User: The target is the nucleoid-associated protein EG19_04065 from Thermoanaerobaculum, possibly just one domain of it.

Target: MKIQELLRQAQKAQESLQQQLSQLEVEGRAGGGLVVVRLNGLKELKGVSFEPSALTEADAELLAEMVKVAWEEAAREADAKAKGLLASMGLPGGLF

Starting nanobody: QVQLQESGGGLVQTGGSLRLSCKASGRTLDDFLMAWSRQAPGKQREFVASIRWSNGKTYYSGSVKGRFTVSRDNAKETVYLQMNDLKPEDSAVYYCAAQLLRPSGGSDYGRQYWGRGTQVTVSS

Modelled complex:
Amino acid sequence: MKIQELLRQAQKAQESLQQQLSQLEVEGRAGGGLVVVRLNGLKELKGVSFEPSALTEADAELLAEMVKVAWEEAAREADAKAKGLLASMGLPGGLF
Amino acid sequence: QVQLQESGGGLVQTGGSLRLSCKASGRTLDDFLMAWSRQAPGKQREFVASIRWSNGKTYYSGSVKGRFTVSRDNAKETVYLQMNDLKPEDSAVYYCAAQLLRPSGGSDYGRQYWGRGTQVTVSS
Repeated sequence: MKIQELLRQAQKAQESLQQQLSQLEVEGRAGGGLVVVRLNGLKELKGVSFEPSALTEADAELLAEMVKVAWEEAAREADAKAKGLLASMGLPGGLF
Repeated sequence: QVQLQESGGGLVQTGGSLRLSCKASGRTLDDFLMAWSRQAPGKQREFVASIRWSNGKTYYSGSVKGRFTVSRDNAKETVYLQMNDLKPEDSAVYYCAAQLLRPSGGSDYGRQYWGRGTQVTVSS
């Protein structure tokens, strides 16, 4: 049994996955693009954009809700991309 | 689930008008933000206008403000986009979108639904 080699292979696979996920970009939109949230594949926030006309009115509750739902859409896209990336990479050999 | 069907696109001359419709079905729209976006060839989809279903409050991109009007008909569960003073740069596929803003306990909170789009072509 090669437990130490299996752990080393698992660490390499995890590092490779995290590196590739950090390079992926996803976005979520609210209101058809009134608010756009961008994440990377690790769900780290990369930015939030507002249509300028949304900012001319002081409806902070709507803007906050739109940011929240845009983030949730982006997070679902990040999960979908992570699932696809994991499938394309396969698990490292030796995890049997 | 929400299904959206756009209609009303077509060919129109510069300075002309069109009215787009977006029929929604599948659930009530009470908690939705409804929107129009557009995509021209080679460009990213961009925001055009939105309307909050519950109170009718509207929002417009700067490029269409004063020319386009978004509205709703509650009984028909339909959103409209009245496009006046059309310009060649308004040519695009126009998409209707719906997004649930209130938590409901369902898996579709925050999910954005899109229609198939309708083509608008403004000739010079």

How does the starting design sit?

Model: Every structure here, and every gain, loss or tie, is a computational estimate rather than a measurement. Numbering runs sequentially along each chain, not by an antibody scheme.

The nanobody's Leu33, Ala35, Ser37 and Phe47 meet the target's glycine loop, Gly31 to Gly33, while Gln99 and Gln112 hydrogen-bond to the backbone there and at Arg29. In CDR2, Tyr59 rests on target Leu34 and Leu62. In CDR3, Leu101 and Tyr109 lie along the target helix bearing Glu65, Val69 and Glu72.

User: The first candidate has phenylalanine in place of Leu33, arginine in place of Ser50, isoleucine in place of Ala97 and lysine in place of Arg111. Is it a predicted improvement?

Model: No, a large step backward, with no reliable pose. Leu33 ordinarily touches target Gly31 and Met66, and Ser50 grazes Gly31 and Leu34. Larger side chains may crowd that loop, though no swap is tested alone.

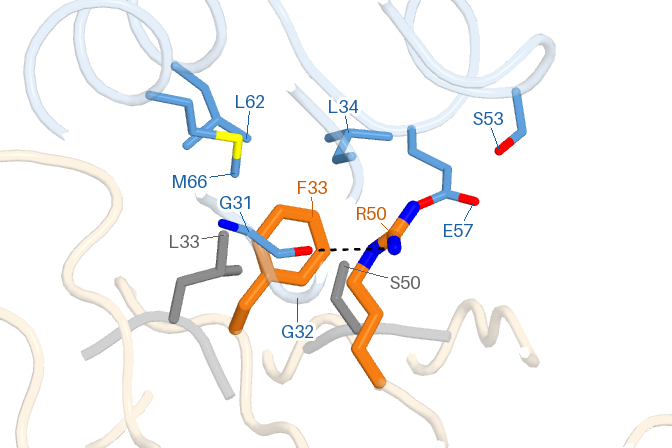
Phe33 and Arg50 near target Gly31, Leu34 and Met66, with old side chains gray, new ones orange and target residues blue. These views use one predicted model apiece and draw its polar contacts as dashes; the discussion ignores those that don't recur across predictions.

User: Claim: with lysine in place of Leu33, asparagine in place of Arg52, glycine in place of Lys57 and serine in place of Tyr109, predicted binding is about equal. True or false?

Model: False; it is far worse, and the pose is uncertain. The old side chains touch target Gly31, Met66, Leu62, Glu57 and Val69, so much packing may vanish at once.

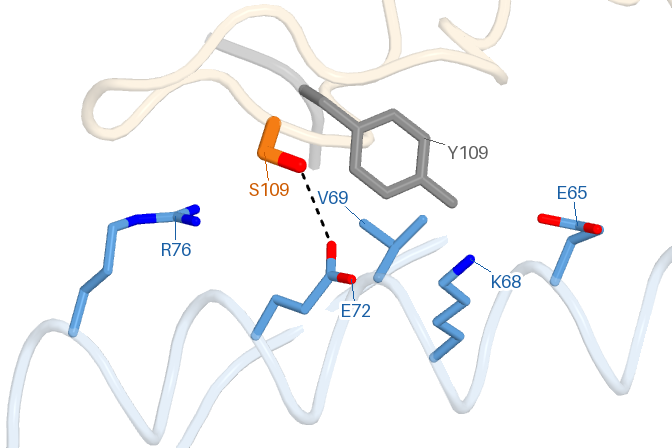
Serine in place of Tyr109, with target Glu65, Val69 and Glu72.

User: What's the verdict on aspartate in place of Tyr109?

Model: Neutral. Predicted binding is about unchanged, so the starting design stays. Tyrosine hydrogen-bonds to target Glu65 and lies against Lys68, Val69 and Glu72; aspartate keeps no lasting contact. New contacts, including Leu101 on target Leu62, may compensate.

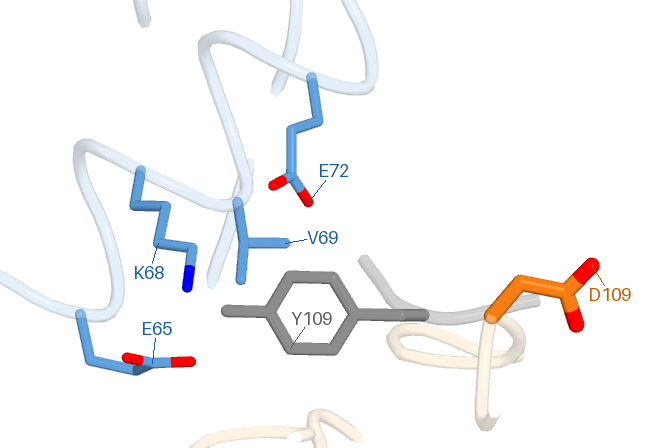
Aspartate in place of Tyr109, with target Glu65, Lys68, Val69 and Glu72.

User: Is aspartate in place of Tyr59 expected to beat the best design so far?

Model: No, they are roughly equal. The ring's packing on target Leu34 and Leu62 goes, and aspartate only brushes Ser53 and Glu57. The nanobody's Leu33 picks up target Leu34, perhaps offsetting the loss.

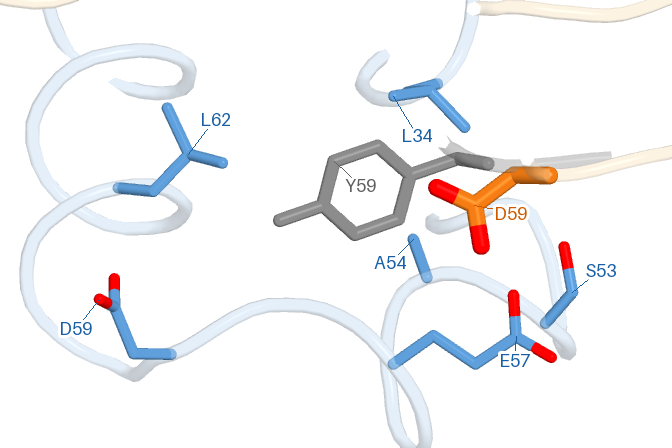
Aspartate in place of Tyr59, with target Leu34, Glu57 and Leu62.

User: True or false: valine in place of Leu100 plus asparagine in place of Leu101 leaves predicted binding about equal?

Model: False; it is worse. Position 100 loses its faint touch on target Val69. Asn101 leaves target Glu65 and Val69 for Leu62, and Tyr109 loses its hydrogen bond to Glu65. The shorter pair may support CDR3 less well on the helix.

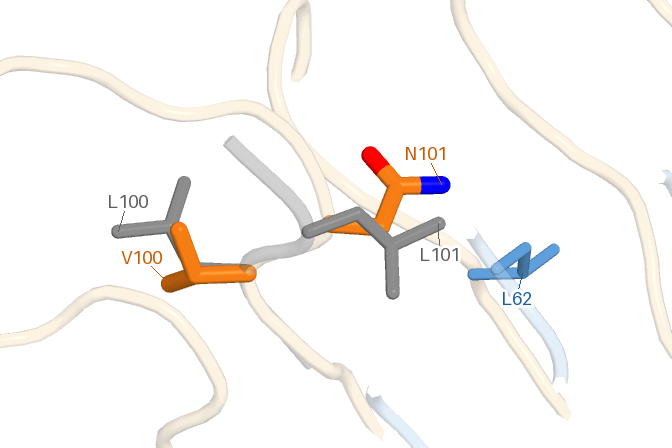
Val100 and Asn101 with target Leu62, the old binder overlaid on the new pose.

User: What about valine in place of Lys57, aspartate in place of both Leu101 and Gly110, and lysine in place of Arg111?

Model: Very unfavourable: predicted binding is much weaker, with no dependable pose. Lys57 normally lies against target Glu57, and Leu101 against Glu65 and Val69. Removing a positive charge and adding negative ones plausibly clashes with this acidic surface.

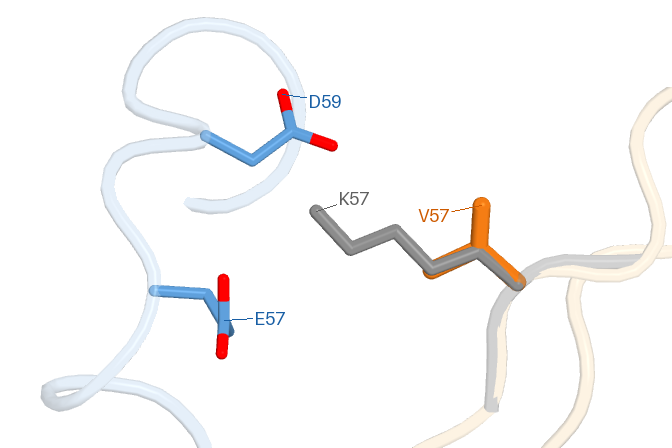
Valine in place of Lys57 near target Glu57 and Asp59, overlaid on the earlier pose.

User: Do leucine in place of Arg111 and aspartate in place of Gln112 improve the prediction?

Model: No, it falls sharply, and no convincing pose emerges. Leucine would remove a like-charge pairing with target Arg76. But aspartate cannot donate hydrogen bonds as Gln112 can at the backbone of target Arg29 and Gly32, and it may be repelled by Glu73. Either swap could contribute.

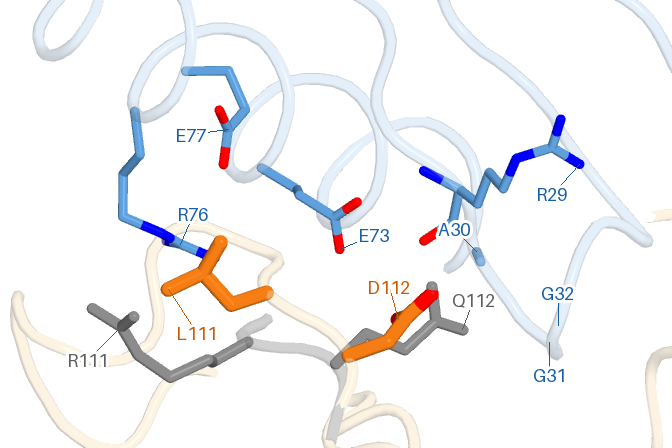
Leu111 and Asp112 near target Arg29, Glu73 and Arg76, overlaid on the earlier pose.

User: Claim: threonine in place of Tyr59 is predicted to bind about as well as the best design so far.

Model: True. Threonine touches target Ser53 instead of Leu34 and Leu62, while Leu101 takes up Leu62. As with aspartate, the starting design seems able to spare this ring. It remains the best so far.

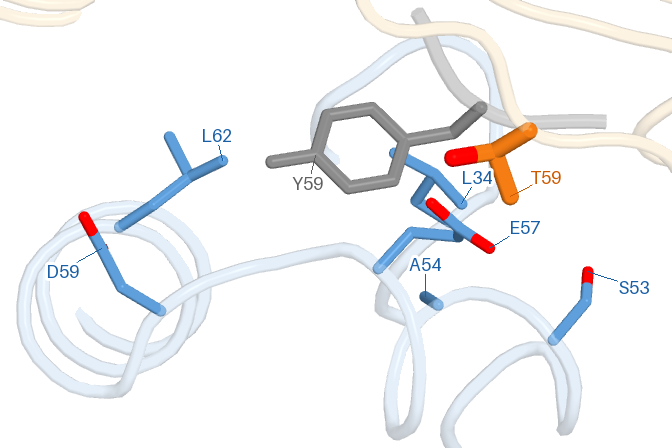
Threonine in place of Tyr59, with target Leu34, Ser53 and Leu62.

User: And the verdict on threonine in place of Leu101?

Model: Favourable: predicted binding improves, and the swap is carried forward. The side chain moves from target Glu65 and Val69 to Leu62, and Arg52 gains a salt bridge with target Asp59. Asparagine also reached Leu62, in a losing pair, so the wider rearrangement may matter more than that contact.

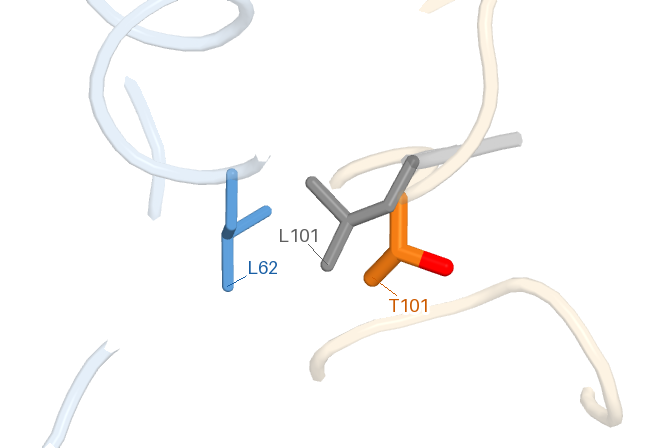
Threonine in place of Leu101 with target Leu62, the old binder overlaid on the new pose.

User: Are leucine in place of Ala35 and lysine in place of Asp108 a predicted improvement on that?

Model: No, a large step backward. Leu35 presses on target Gly31, which alanine only skims, and Phe47 loses target Glu51. Lys108 removes a like-charge contact with target Glu72 but finds no partner. Crowding at the glycine loop is one possible cause.

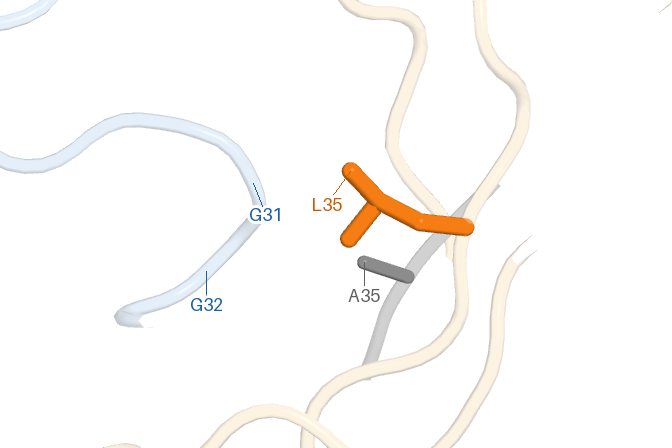
Leucine in place of Ala35, with target Gly31 and Gly32.

User: True or false: threonine in place of Ser50 makes little predicted difference?

Model: False; it is worse. Serine scarcely reaches target Leu34, whereas threonine, with its extra methyl, sits against Gly31. The pose shifts and Arg52 loses its salt bridge to target Asp59, which may outweigh the added packing.

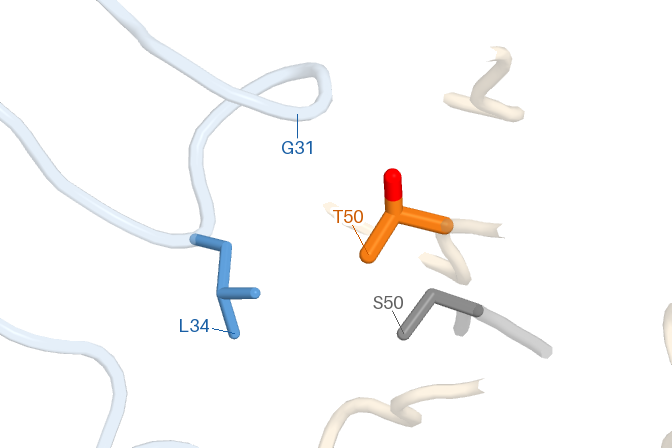
Threonine in place of Ser50, with target Gly31 and Leu34.

User: What's the verdict on threonine in place of Ser50, phenylalanine in place of Tyr59, leucine in place of Thr101 and glycine in place of Ser104?

Model: Favourable: predicted binding improves, and all four are kept. In a shifted pose, Thr50 hydrogen-bonds to the backbone of target Gly31 and touches Leu34. Phe59, lacking tyrosine's hydroxyl, reaches target Leu34 and Leu62 while retaining Ser53, Glu57 and Ala58. Leu101 returns to target Glu65 and Val69; position 104 has no stable contact either way. Since Thr50 alone loses, its value seems to depend on its companions.

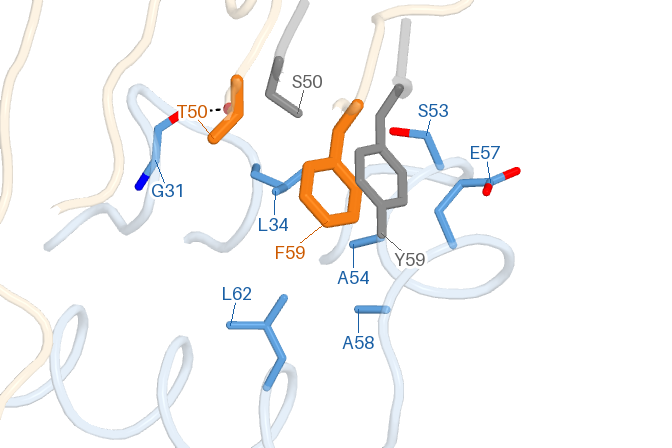
Thr50 and Phe59 with target Gly31, Leu34, Ala58 and Leu62.

User: Do threonine in place of Leu33, leucine in place of Thr50, and glutamate in place of both Gln99 and Arg111 improve the prediction?

Model: No, it is far worse. Thr33 loses target Gly31 and hardly reaches Met66. Leu50 has no hydroxyl to bond with Gly31, Glu99 loses the hydrogen bond to target Arg29's backbone, and Glu111 fails to pair with Arg76. Lost hydrogen bonds and packing probably add up.

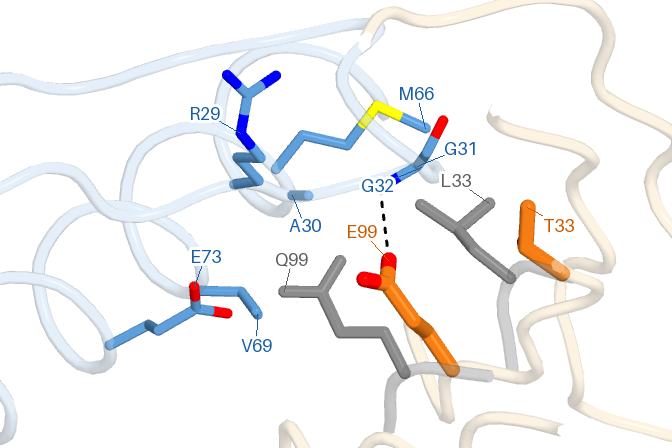
Thr33 and Glu99 with target Arg29, Gly31 and Met66.

User: Claim: glutamate in place of Thr50, histidine in place of Leu100, isoleucine in place of Pro103 and phenylalanine in place of Tyr109 give about equal predicted binding.

Model: False; it is much worse, with no trustworthy pose. Glutamate puts a charge where Thr50 meets target Gly31 and Leu34, and phenylalanine lacks the hydroxyl for bonding to Glu65. Leu100 and Pro103 only graze the helix. The effects cannot be separated.

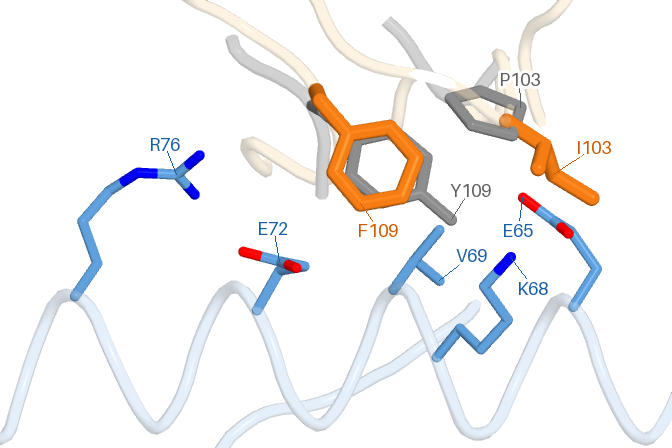
Ile103 and Phe109 near target Glu65, Lys68 and Val69, overlaid on the earlier pose.

User: What about serine in place of Arg111 and proline in place of Gln112?

Model: Favourable: predicted binding improves, and both are carried forward. Serine removes the positive charge beside target Arg76. Proline gives up glutamine's hydrogen bonds to target Arg29, Gly32 and Glu73, and rests on Glu73 instead. Arg102 gains a salt bridge with target Glu61. Less repulsion and a stiffer CDR3 could both help, though neither swap is isolated.

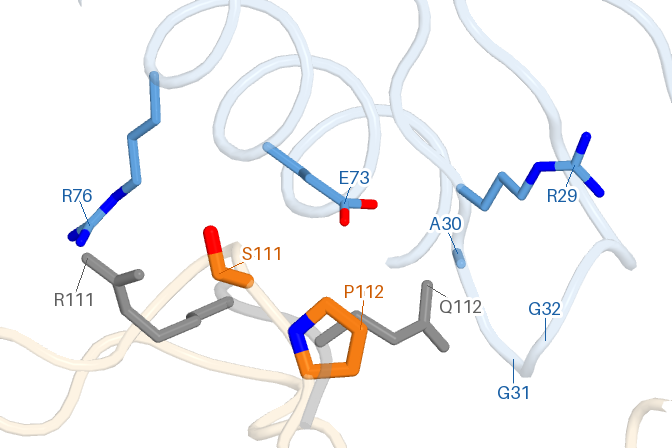
Ser111 and Pro112 with target Gly32, Glu73 and Arg76.

User: Is leucine in place of Phe59 a predicted improvement?

Model: No, a step backward. Leucine keeps target Leu34, Glu57 and Ala58 but loses Ser53, Ala54 and Leu62, and Thr50's hydrogen bond to Gly31 disappears. The broad ring seems to matter in this design, although the starting design tolerates smaller residues here.

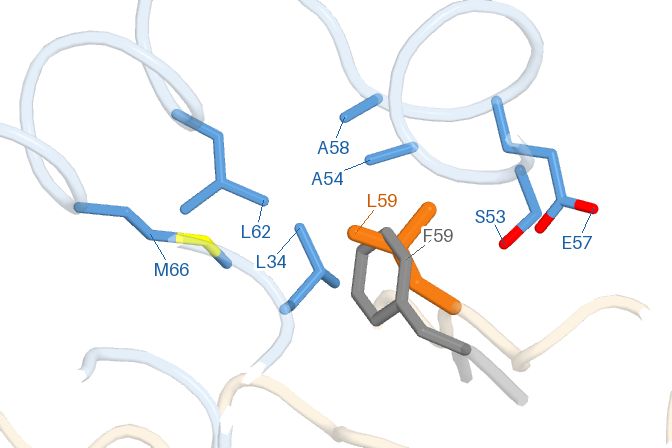
Leucine in place of Phe59, with target Leu34, Ala54 and Leu62.

User: True or false: serine in place of Thr50, alanine in place of Lys57, tyrosine in place of Phe59 and lysine in place of Ser111 leave predicted binding about equal?

Model: False; it is far worse. Ser50 loses the hydrogen bond to target Gly31, Ala57 loses the salt bridge to Glu57, and Tyr59 misses Ala54 and Leu62. Lys111 returns a positive charge near target Arg76. Each may contribute.

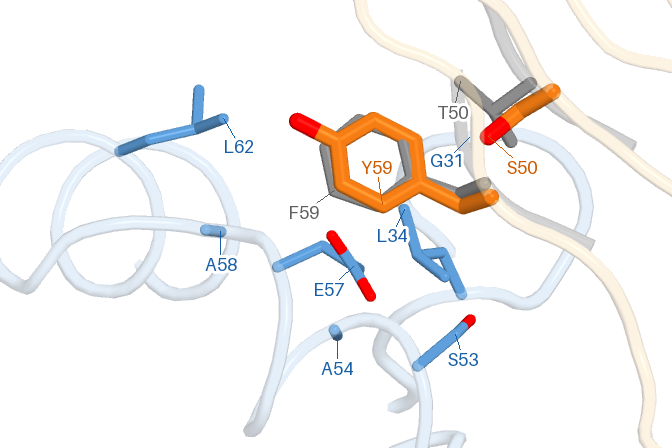
Ser50 and Tyr59 with target Gly31, Leu34, Ala54 and Leu62.

User: What's the verdict on aspartate in place of Tyr109 in the best design so far?

Model: Unfavourable, with weaker predicted binding. Aspartate gains a salt bridge with target Arg76 but gives up the packing on Val69 and Glu72 and a hydrogen bond to Val69's backbone. The same swap is neutral in the starting design, so the ring's worth apparently depends on its surroundings.

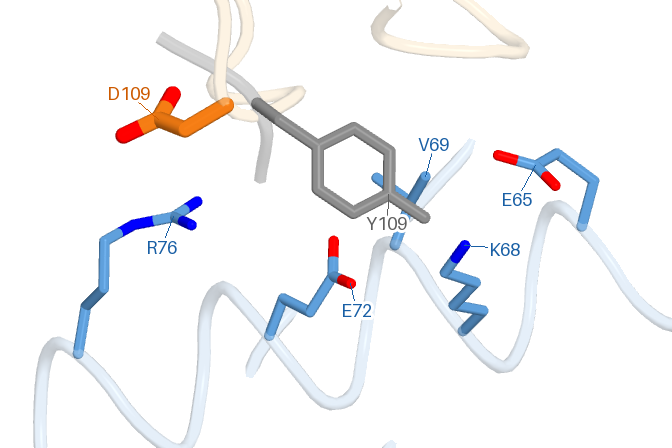
Aspartate in place of Tyr109, with target Val69, Glu72 and Arg76.

User: Which design is best overall?

Model: The one with Thr50, Phe59, Gly104, Ser111 and Pro112, and with Leu101 restored. It is predicted to bind far better than the start, through a confidently modelled interface.

Final nanobody: QVQLQESGGGLVQTGGSLRLSCKASGRTLDDFLMAWSRQAPGKQREFVATIRWSNGKTFYSGSVKGRFTVSRDNAKETVYLQMNDLKPEDSAVYYCAAQLLRPGGGSDYGSPYWGRGTQVTVSS

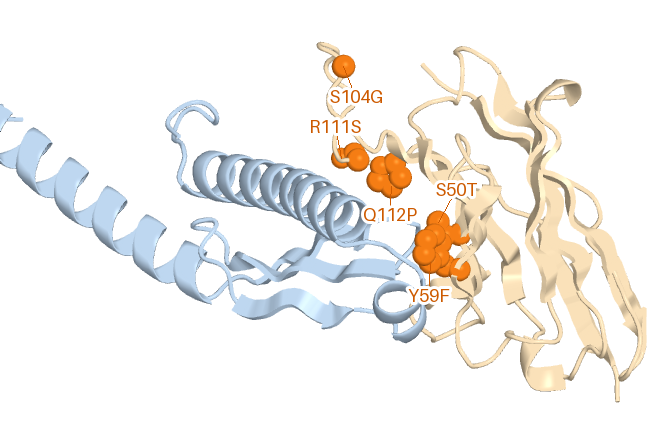
The whole final complex, target pale blue and binder pale orange, with side chains that differ from the start as orange spheres.

User: What does this target want from a binder?

Model: The predictions favor a close fit around the target's glycine loop: Leu33 and Phe47 for packing, a small Ala35, and Ser37, Thr50 and Gln99 for backbone hydrogen bonds. Thr50 appears in a gain only alongside other swaps, including Phe59, whose ring spans target Leu34 to Leu62.

Along the target's helices, they favor Leu101 against Leu62 and Met66, though threonine does better in the starting design, and Tyr109 against Val69 and Glu72. Positive Lys57 and Arg102 pair with target Glu57 and Glu61, while neutral Ser111 and Pro112 suit the region of Glu73 and Arg76.

They disfavor shrinking the rings at 59 and 109 in the final design. Less certainly, since the evidence comes from combined swaps, they argue against bulk or charge at the glycine loop, acidic residues facing the target's glutamates, and a positive charge beside its Arg76.